Engineer: What surface does this nanobody cover on its target, the HTH-type transcriptional regulator YceK?

The target sequence is: MNIKQQNKKQVLVPMLKALADETRLDIVRTLRDTPGELSCGDIGERMSIAKSTASYHFRTLREAGLISTRKDIRTKYVSLRRDVFDEYLPGFLDSL

The starting nanobody is: QVQLQESGGGLVQAGGSLRLSCKASGITSSLQWTTWYRQAPGKERELVALITKRGHAGTVDSVKGRFTISRDNVQNTVYLEMNNLKPEDTAVYYCNAWDRRTRQDYWGQGTQVTVSS

The two are predicted to dock like this:
């Protein structure tokens, strides 16, 4: 087993664990279908969930490498790591 | 009970401009998450632009820099400003509003935009 194959196995389970939640799947769907950047607040309001609950879900997805965040003064923006999905979970985004 | 009415479509020469309007009426909270779609003959409906409750706006790459989405909360209306129009922008344009309370999408009837060369 080469190092690249072993590293892929080591990251796949955390990714699947992060995706094993209906709310986080809905967040991924929303990011997949939306042009531009959305704030964490935009997504929380779309999902009709409390701000603290939304923050937990974003952290879970970010720590699994499935989204990236950037902070602009008072606003945290999120975006989908499409490159990560294409490499480690090919076809997953299209099937959602 | 939400009703959406698109307006502002028509025939325009390439390079021209149009402003589409989506006006909401009814009992619900209206146009807080609004998306414009378009559908050309023989093609699937595609997303063009959106504006969120917080006013964050986005457009797809094919219209970036030419189309701008905005909202007037007093008039309960969302606008799509379309500049430098091209024949490939010819389509029926639809307004979609998401209502977080009912968790339902509401659609307008569409407005035709035709861009001649």
């Amino acid at each position: 087993m080469n190092i690249k194959q072993q590293n892929k196995k080591q990251v796949l389970v955390p990714m699947l664990k992060a995706l094993a939640d209906e709310t986080r799947l809905d967040i991924v769907r929303t990011l997949r279908d939306t042009p531009g950047e959305l704030s964490c607040g935009d997504i929380g309001e779309r999902m009709s969930i409390a701000k603290s609950t939304a923050s937990y879900h974003f952290r879970t997805l970010r720590e699994a490498g499935l989204i990236s965040t950037r902070k602009d003064i008072r606003t945290k923006y999120v975006s989908l790591r499409r490159d990560v999905f294409d490499e480690y979970l090919p076809g997953f985004l299209d099937s959602l | 009970q939400v009703q959406l009415q698109e307006s502002g479509g028509g025939l325009v020469q390439a390079g021209g401009s149009l402003r589409l309007s989506c006006k909401a009426s009814g009992i619900t909270s209206s146009l807080q998450w609004t998306t414009w779609y378009r559908q050309a003959p023989g093609k699937e409906r595609e997303l063009v632009a959106l504006i969120t409750k917080r006013g964050h706006a986005g457009t797809v790459d094919s219209v970036k820099g030419r189309f701008t989405i905005s909202r007037d909360n007093v008039q309960n209306t969302v606008y799509l400003e379309m500049n430098n129009l091209k024949p490939e922008d010819t389509a029926v344009y639809y307004c979609n509003a998401w209502d977080r309370r009912t968790r339902q999408d509401y659609w307008g009837q569409g407005t035709q935009v035709t861009v001649s060369s």

Analyst: It is a patch of helices and adjoining loops, with a mix of charged, polar and nonpolar side chains. All structures and binding effects described here are computed, and none is measured. Numbering runs sequentially along each chain, with no antibody scheme. Each candidate is compared with its parent, the best design up to that point.

Engineer: What does R54K do in the binder's CDR2?

Analyst: It is computed to be unfavorable. Lysine keeps the positive charge but gives up arginine's flat guanidinium group. Neither the starting design nor this candidate has a reliable placement on the target, so no contact explains the difference.

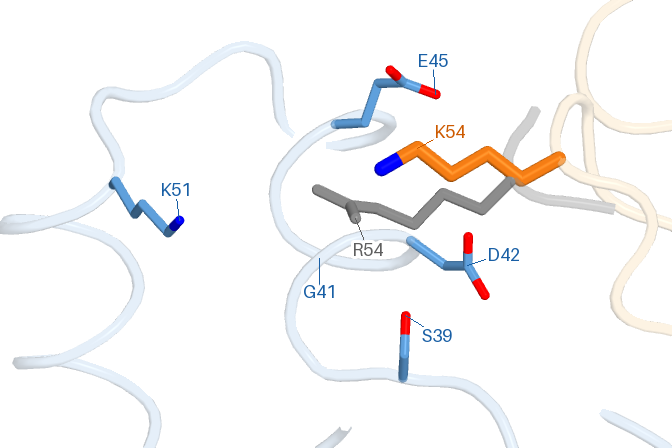
R54K, with the old side chain in gray, the new one in orange, and target residues including Asp42 and Glu45 in blue. These views use one predicted model apiece and draw its polar contacts as dashes; a bond that most other predictions lack is treated as absent in the text.

Engineer: And T59K, at the far end of CDR2?

Analyst: That is a predicted loss. A short, branched side chain bearing a hydroxyl becomes long and positively charged. The binding arrangement stays uncertain, so the cause is unclear, and the binder keeps Thr59.

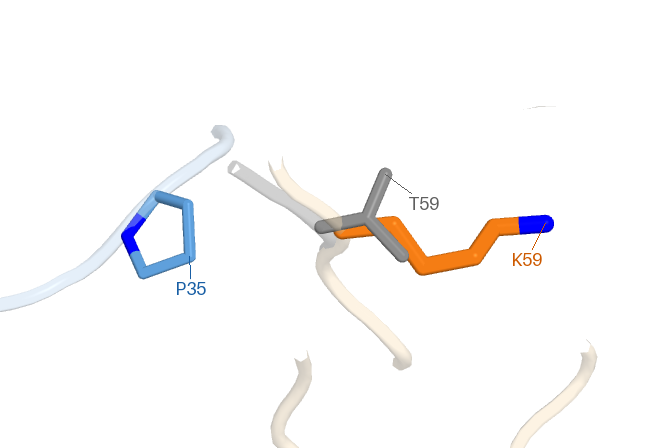
T59K, shown with target Pro35.

Engineer: How does R54T compare with the parent?

Analyst: It also comes out as a predicted loss. Threonine removes the charge and much of the reach at this CDR2 position, and the candidate still lacks a dependable pose from which to read contacts.

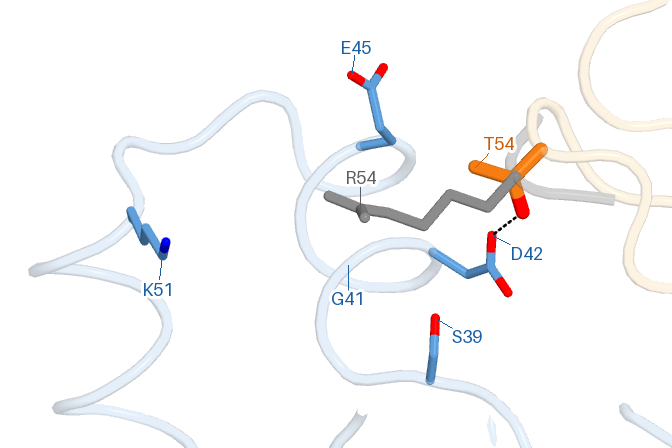
R54T, with target Ser39, Gly41, Asp42, Glu45 and Lys51.

Engineer: What about a large aromatic in CDR2, with T52W?

Analyst: The change is computed to be unfavorable. An indole needs far more room than threonine and lacks its hydroxyl, but with both poses in doubt, neither property can be blamed.

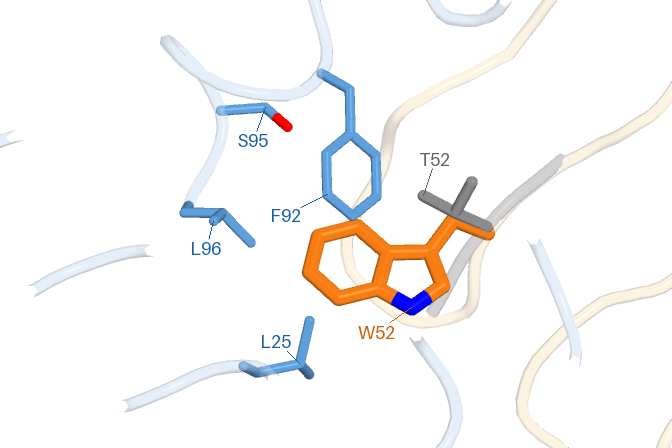
T52W, with the old binder laid onto the new pose beside target Leu25, Phe92, Ser95 and Leu96.

Engineer: In CDR3, what happens with R100K?

Analyst: A loss is predicted. The side chain remains long, flexible and positive, and the binder's position on the target remains unresolved. The starting design is still the parent.

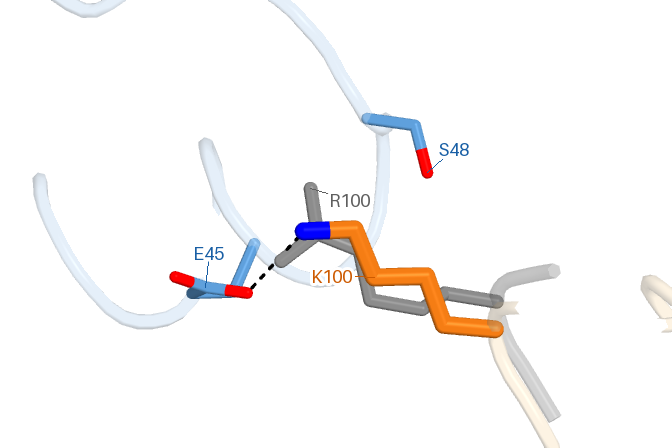
R100K, shown with target Glu45 and Ser48.

Engineer: How does L50F fare, at the start of CDR2?

Analyst: It is computed to be unfavorable. Phenylalanine preserves the hydrophobic character while replacing a branched chain with a larger, rigid ring. The modelled complexes are too uncertain to say what either residue touches.

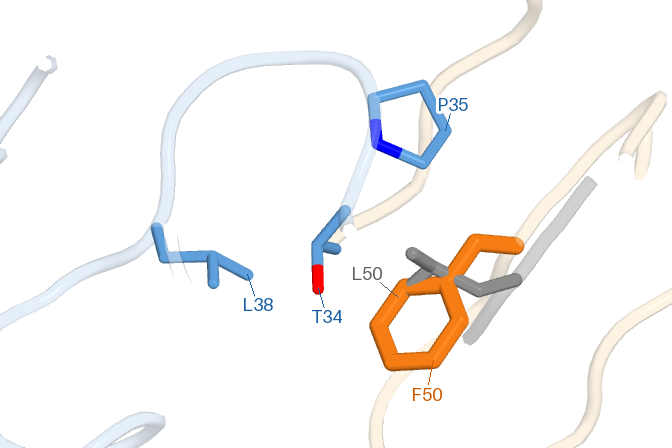
L50F, with target Thr34, Pro35 and Leu38.

Engineer: Suppose binder position 54 becomes nonpolar, with R54V?

Analyst: That gives a predicted loss, again without a trustworthy pose. Lysine, threonine and valine all fall behind arginine in this background, which suggests that charge alone does not account for the preference.

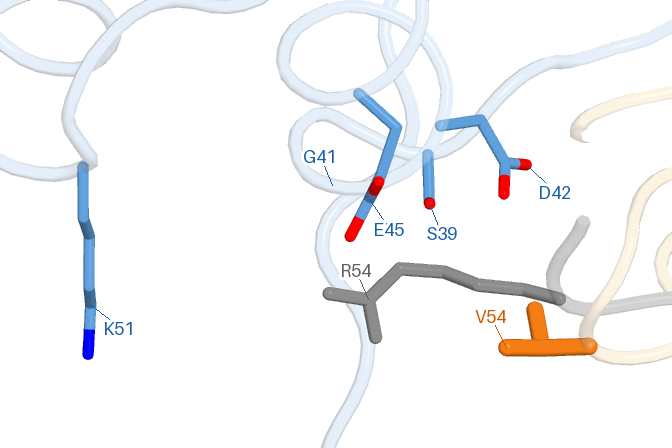
R54V, with target residues including Gly41, Asp42 and Glu45.

Engineer: What does reversing a CDR3 charge with R103E do?

Analyst: The reversal is computed to be unfavorable. An added carboxylate might be unwelcome near an acidic surface, but that is conjecture while the binder has no settled position.

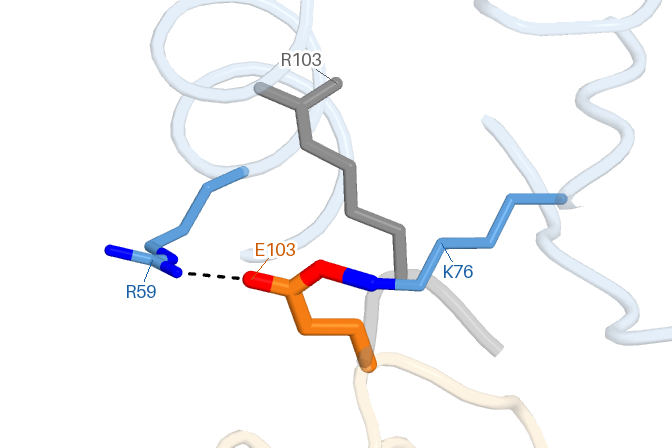
R103E, with the old binder laid onto the new pose beside target Arg59 and Lys76.

Engineer: And exchanging aromatics in CDR1, with W33Y?

Analyst: It is a predicted loss. Tyrosine offers a smaller ring and a hydroxyl in place of the indole NH. Neither complex is defined well enough to show which difference matters, and the binder retains Trp33.

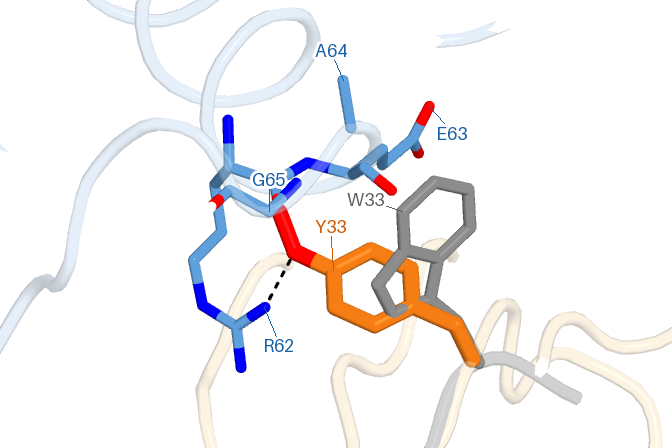
W33Y, with the old binder laid onto the new pose beside target Arg62, Glu63, Ala64 and Gly65.

Engineer: What comes of H56L in CDR2?

Analyst: This candidate is computed to be unfavorable. Leucine cannot form the hydrogen bonds available to histidine, although no partner can be identified with confidence for either residue at this stage.

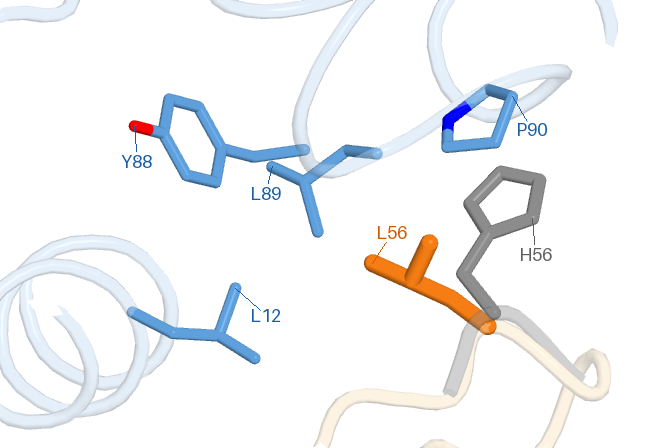
H56L, with the old binder laid onto the new pose beside target Leu12, Tyr88, Leu89 and Pro90.

Engineer: What about a short amide in CDR3, with R100N?

Analyst: That is a predicted gain, and the candidate becomes the parent. Where the starting design has no reliable placement, binder Asn100 now hydrogen-bonds to the backbone of target Glu45 and to target Ser48. An amide can both donate and accept hydrogen bonds. Given the result with lysine, a reasonable inference is that a compact, neutral group fits this junction of helix and loop better than a long cation does.

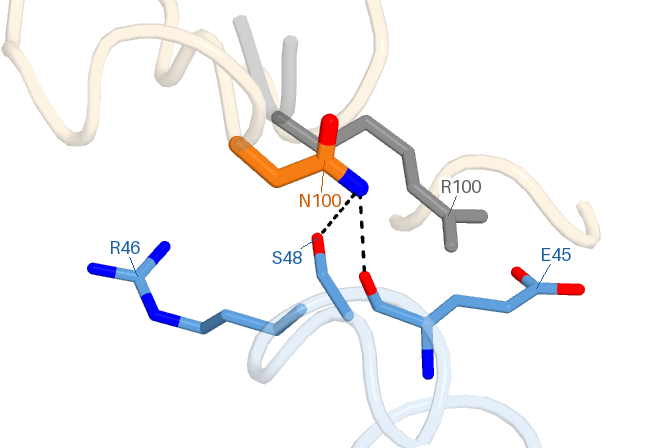
R100N, with target Glu45, Arg46 and Ser48.

Engineer: On that parent, what does Q32S do in CDR1?

Analyst: It brings a large predicted gain and is carried forward. Binder Gln32 makes no consistent contact, whereas Ser32 hydrogen-bonds to target Glu45. Nearby, binder Trp33 gains a hydrogen bond to the backbone of target Asp42. Binder Asn100 adds one to the Glu45 side chain, and now rests against target Ser48 instead of hydrogen-bonding to it.

Meanwhile, binder Arg54 gives up its packing and salt bridge with Glu45. The small serine may let CDR1 and CDR3 settle around that carboxylate, in an arrangement worth more than the lost ion pair.

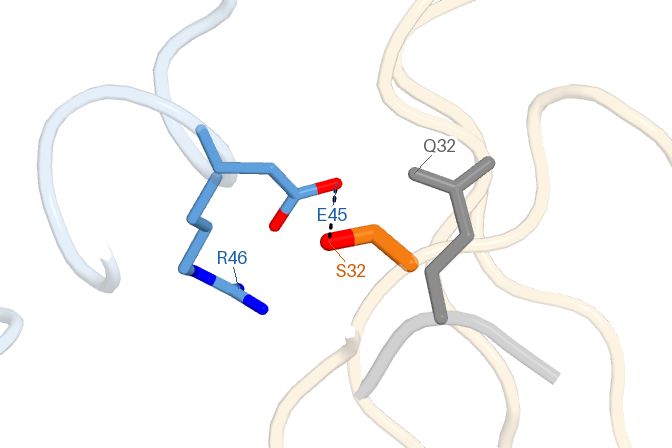
Q32S, shown with target Glu45 and Arg46.

Engineer: What if the neighboring side chain is removed, with W33G?

Analyst: The change is computed to be strongly unfavorable. In the parent, Trp33 lies against target Thr30, Leu38, Asp42 and Arg46 and hydrogen-bonds to the Asp42 backbone. With glycine, the binder no longer has a dependable pose at all. The broad indole probably anchors the interface by spanning these residues, and glycine may also loosen CDR1. Trp33 stays.

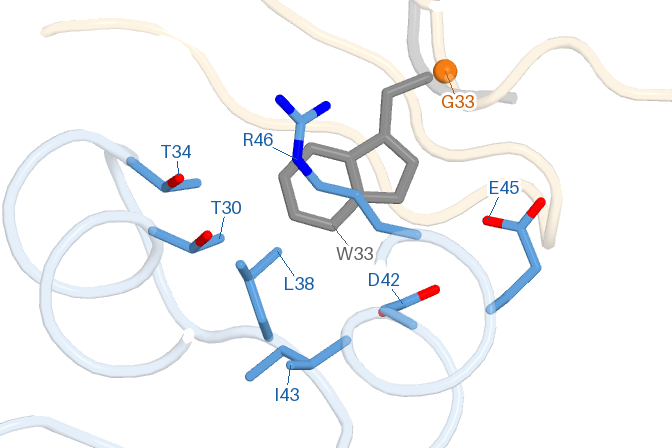
W33G, with the variant laid onto the earlier design's pose among target residues including Thr30, Leu38, Asp42 and Arg46.

Engineer: How does K53R fare in CDR2?

Analyst: It is a predicted loss. Binder Lys53 rests against target Glu45; arginine keeps that contact and adds a salt bridge, while binder Arg54 gains packing with target Asp42. However, binder Ser32 and Asn100 lose their hydrogen bonds to the Glu45 side chain, and Asn100 loses its packing with target Ser48. The guanidinium seems to compete for a carboxylate that already has suitable partners, so Lys53 remains.

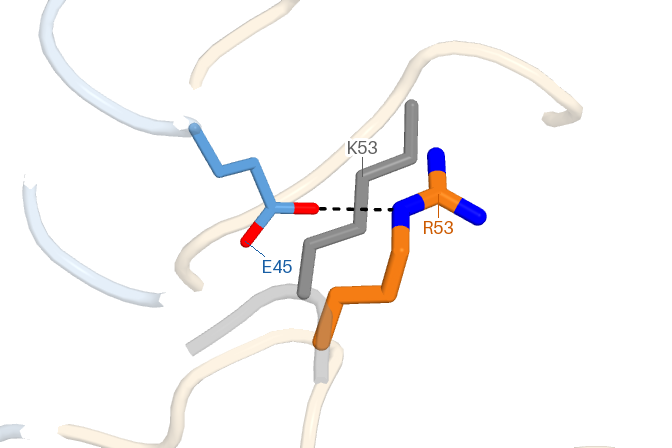
K53R, shown with target Glu45.

Engineer: What does L50F do in the present parent?

Analyst: Here the predicted loss is large. Binder Leu50 touches target Thr34 and Pro35, and phenylalanine reaches Leu38 as well. Binder Trp33 picks up target Thr34, and binder Arg103 forms a salt bridge with target Asp26. Yet the hydrogen bonds from binder Ser32 and Asn100 to the target's Glu45 side chain disappear.

The bulkier ring may shift the binder enough to disturb those polar contacts, and the added contacts do not compensate. Leucine is preferred in both backgrounds and is retained.

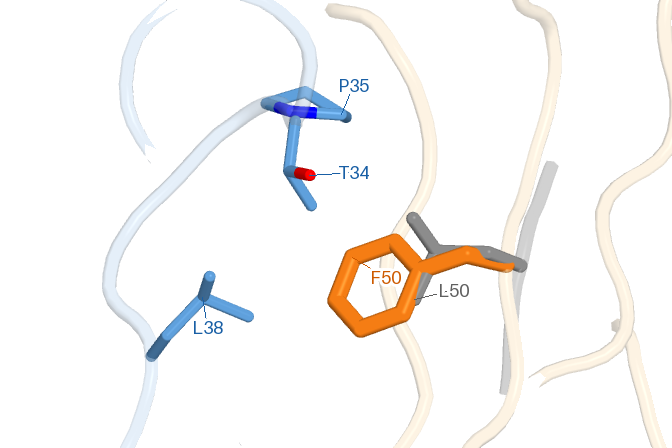
L50F in the current parent, with target Thr34, Pro35 and Leu38.

Engineer: What about adding a side chain in CDR2, with G58N?

Analyst: That is computed to be favorable, making this candidate the parent. Binder Gly58 only grazes target Pro35, while Asn58 hydrogen-bonds to the backbone of target Pro35 and Glu37. Binder Trp33 also gains a hydrogen bond to target Glu45, though binder Leu50 loses contact with Pro35. Loops often leave backbone groups free for pairing, and asparagine appears to have the reach to use them here.

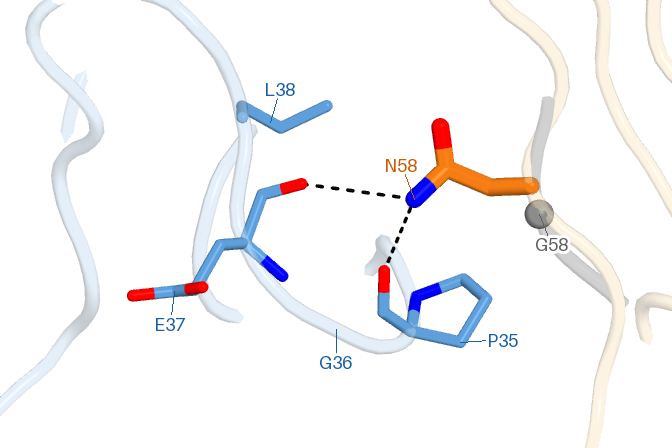
G58N, with target Pro35, Gly36, Glu37 and Leu38.

Engineer: And lengthening the CDR3 amide, with N100Q?

Analyst: A large loss is predicted. Binder Asn100 hydrogen-bonds to the backbone and side chain of target Glu45 and sits against target Ser48. Gln100 instead uses its own backbone to hydrogen-bond to Ser48. Binder Ser32 now only touches Glu45, and binder Asn58 loses its bond to the target's Glu37 backbone. A new hydrogen bond from the backbone of binder Lys53 to Glu45 does not make up for this.

Because the functional group is the same, the likely cause is length: an extra methylene carries the amide out of position. Asn100 is kept.

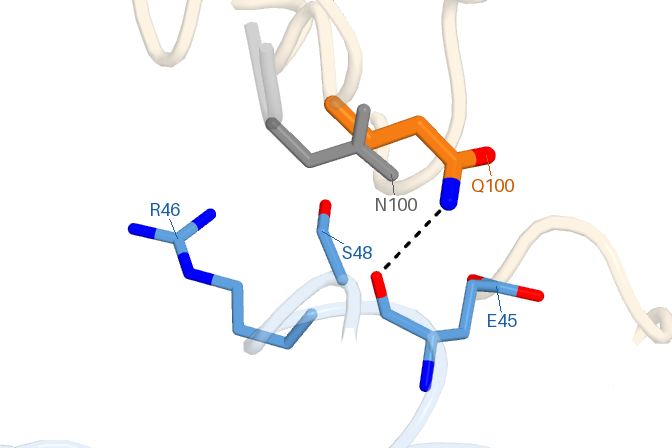
N100Q, with target Glu45, Arg46 and Ser48.

Engineer: Which design is best overall?

Analyst: The one combining R100N, Q32S and G58N. It shows a large predicted gain over the start, and its interface is modelled with confidence.

Its sequence is: QVQLQESGGGLVQAGGSLRLSCKASGITSSLSWTTWYRQAPGKERELVALITKRGHANTVDSVKGRFTISRDNVQNTVYLEMNNLKPEDTAVYYCNAWDNRTRQDYWGQGTQVTVSS

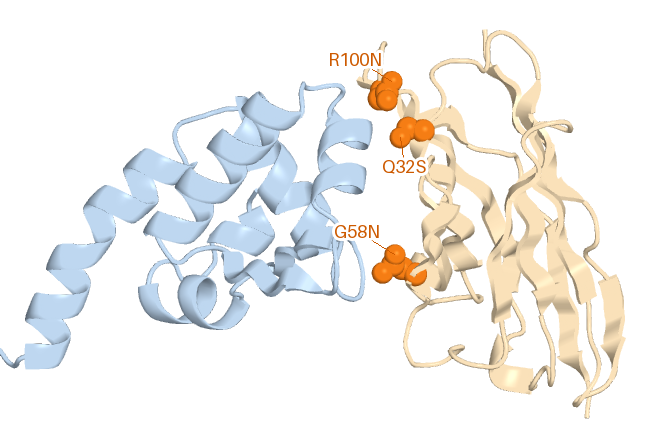
The whole final complex, with the target in pale blue, the binder in pale orange, and side chains that differ from the start as orange spheres.

Engineer: What does this target want from a binder?

Analyst: The predictions favor a broad aromatic anchor surrounded by short hydrogen-bonding side chains. Binder Trp33 covers target Thr30, Leu38, Asp42 and Arg46, and joins binder Ser32 and Asn100 in hydrogen-bonding to target Glu45. Along the target loop, binder Asn58 pairs with the backbone, binder Leu50 meets Thr34, and framework residues Leu47 and Val60 lie against Pro35.

In the final model, binder Thr52 and His56 also hydrogen-bond to target Asp42, while binder Lys53 and Arg54 touch target Glu45 and Gly41, respectively. Binder Trp98 and Arg103 bond to the backbone of target Arg46 and Met47. The requirements at most of these positions are less certain, since they are either unvaried or varied only without a reliable pose.

The predictions argue against shrinking the binder's tryptophan at 33, placing phenylalanine at 50, or using longer side chains at 32 and 100. They also disfavor adding a salt bridge or extra packing when it comes at the expense of the hydrogen bonds around target Glu45.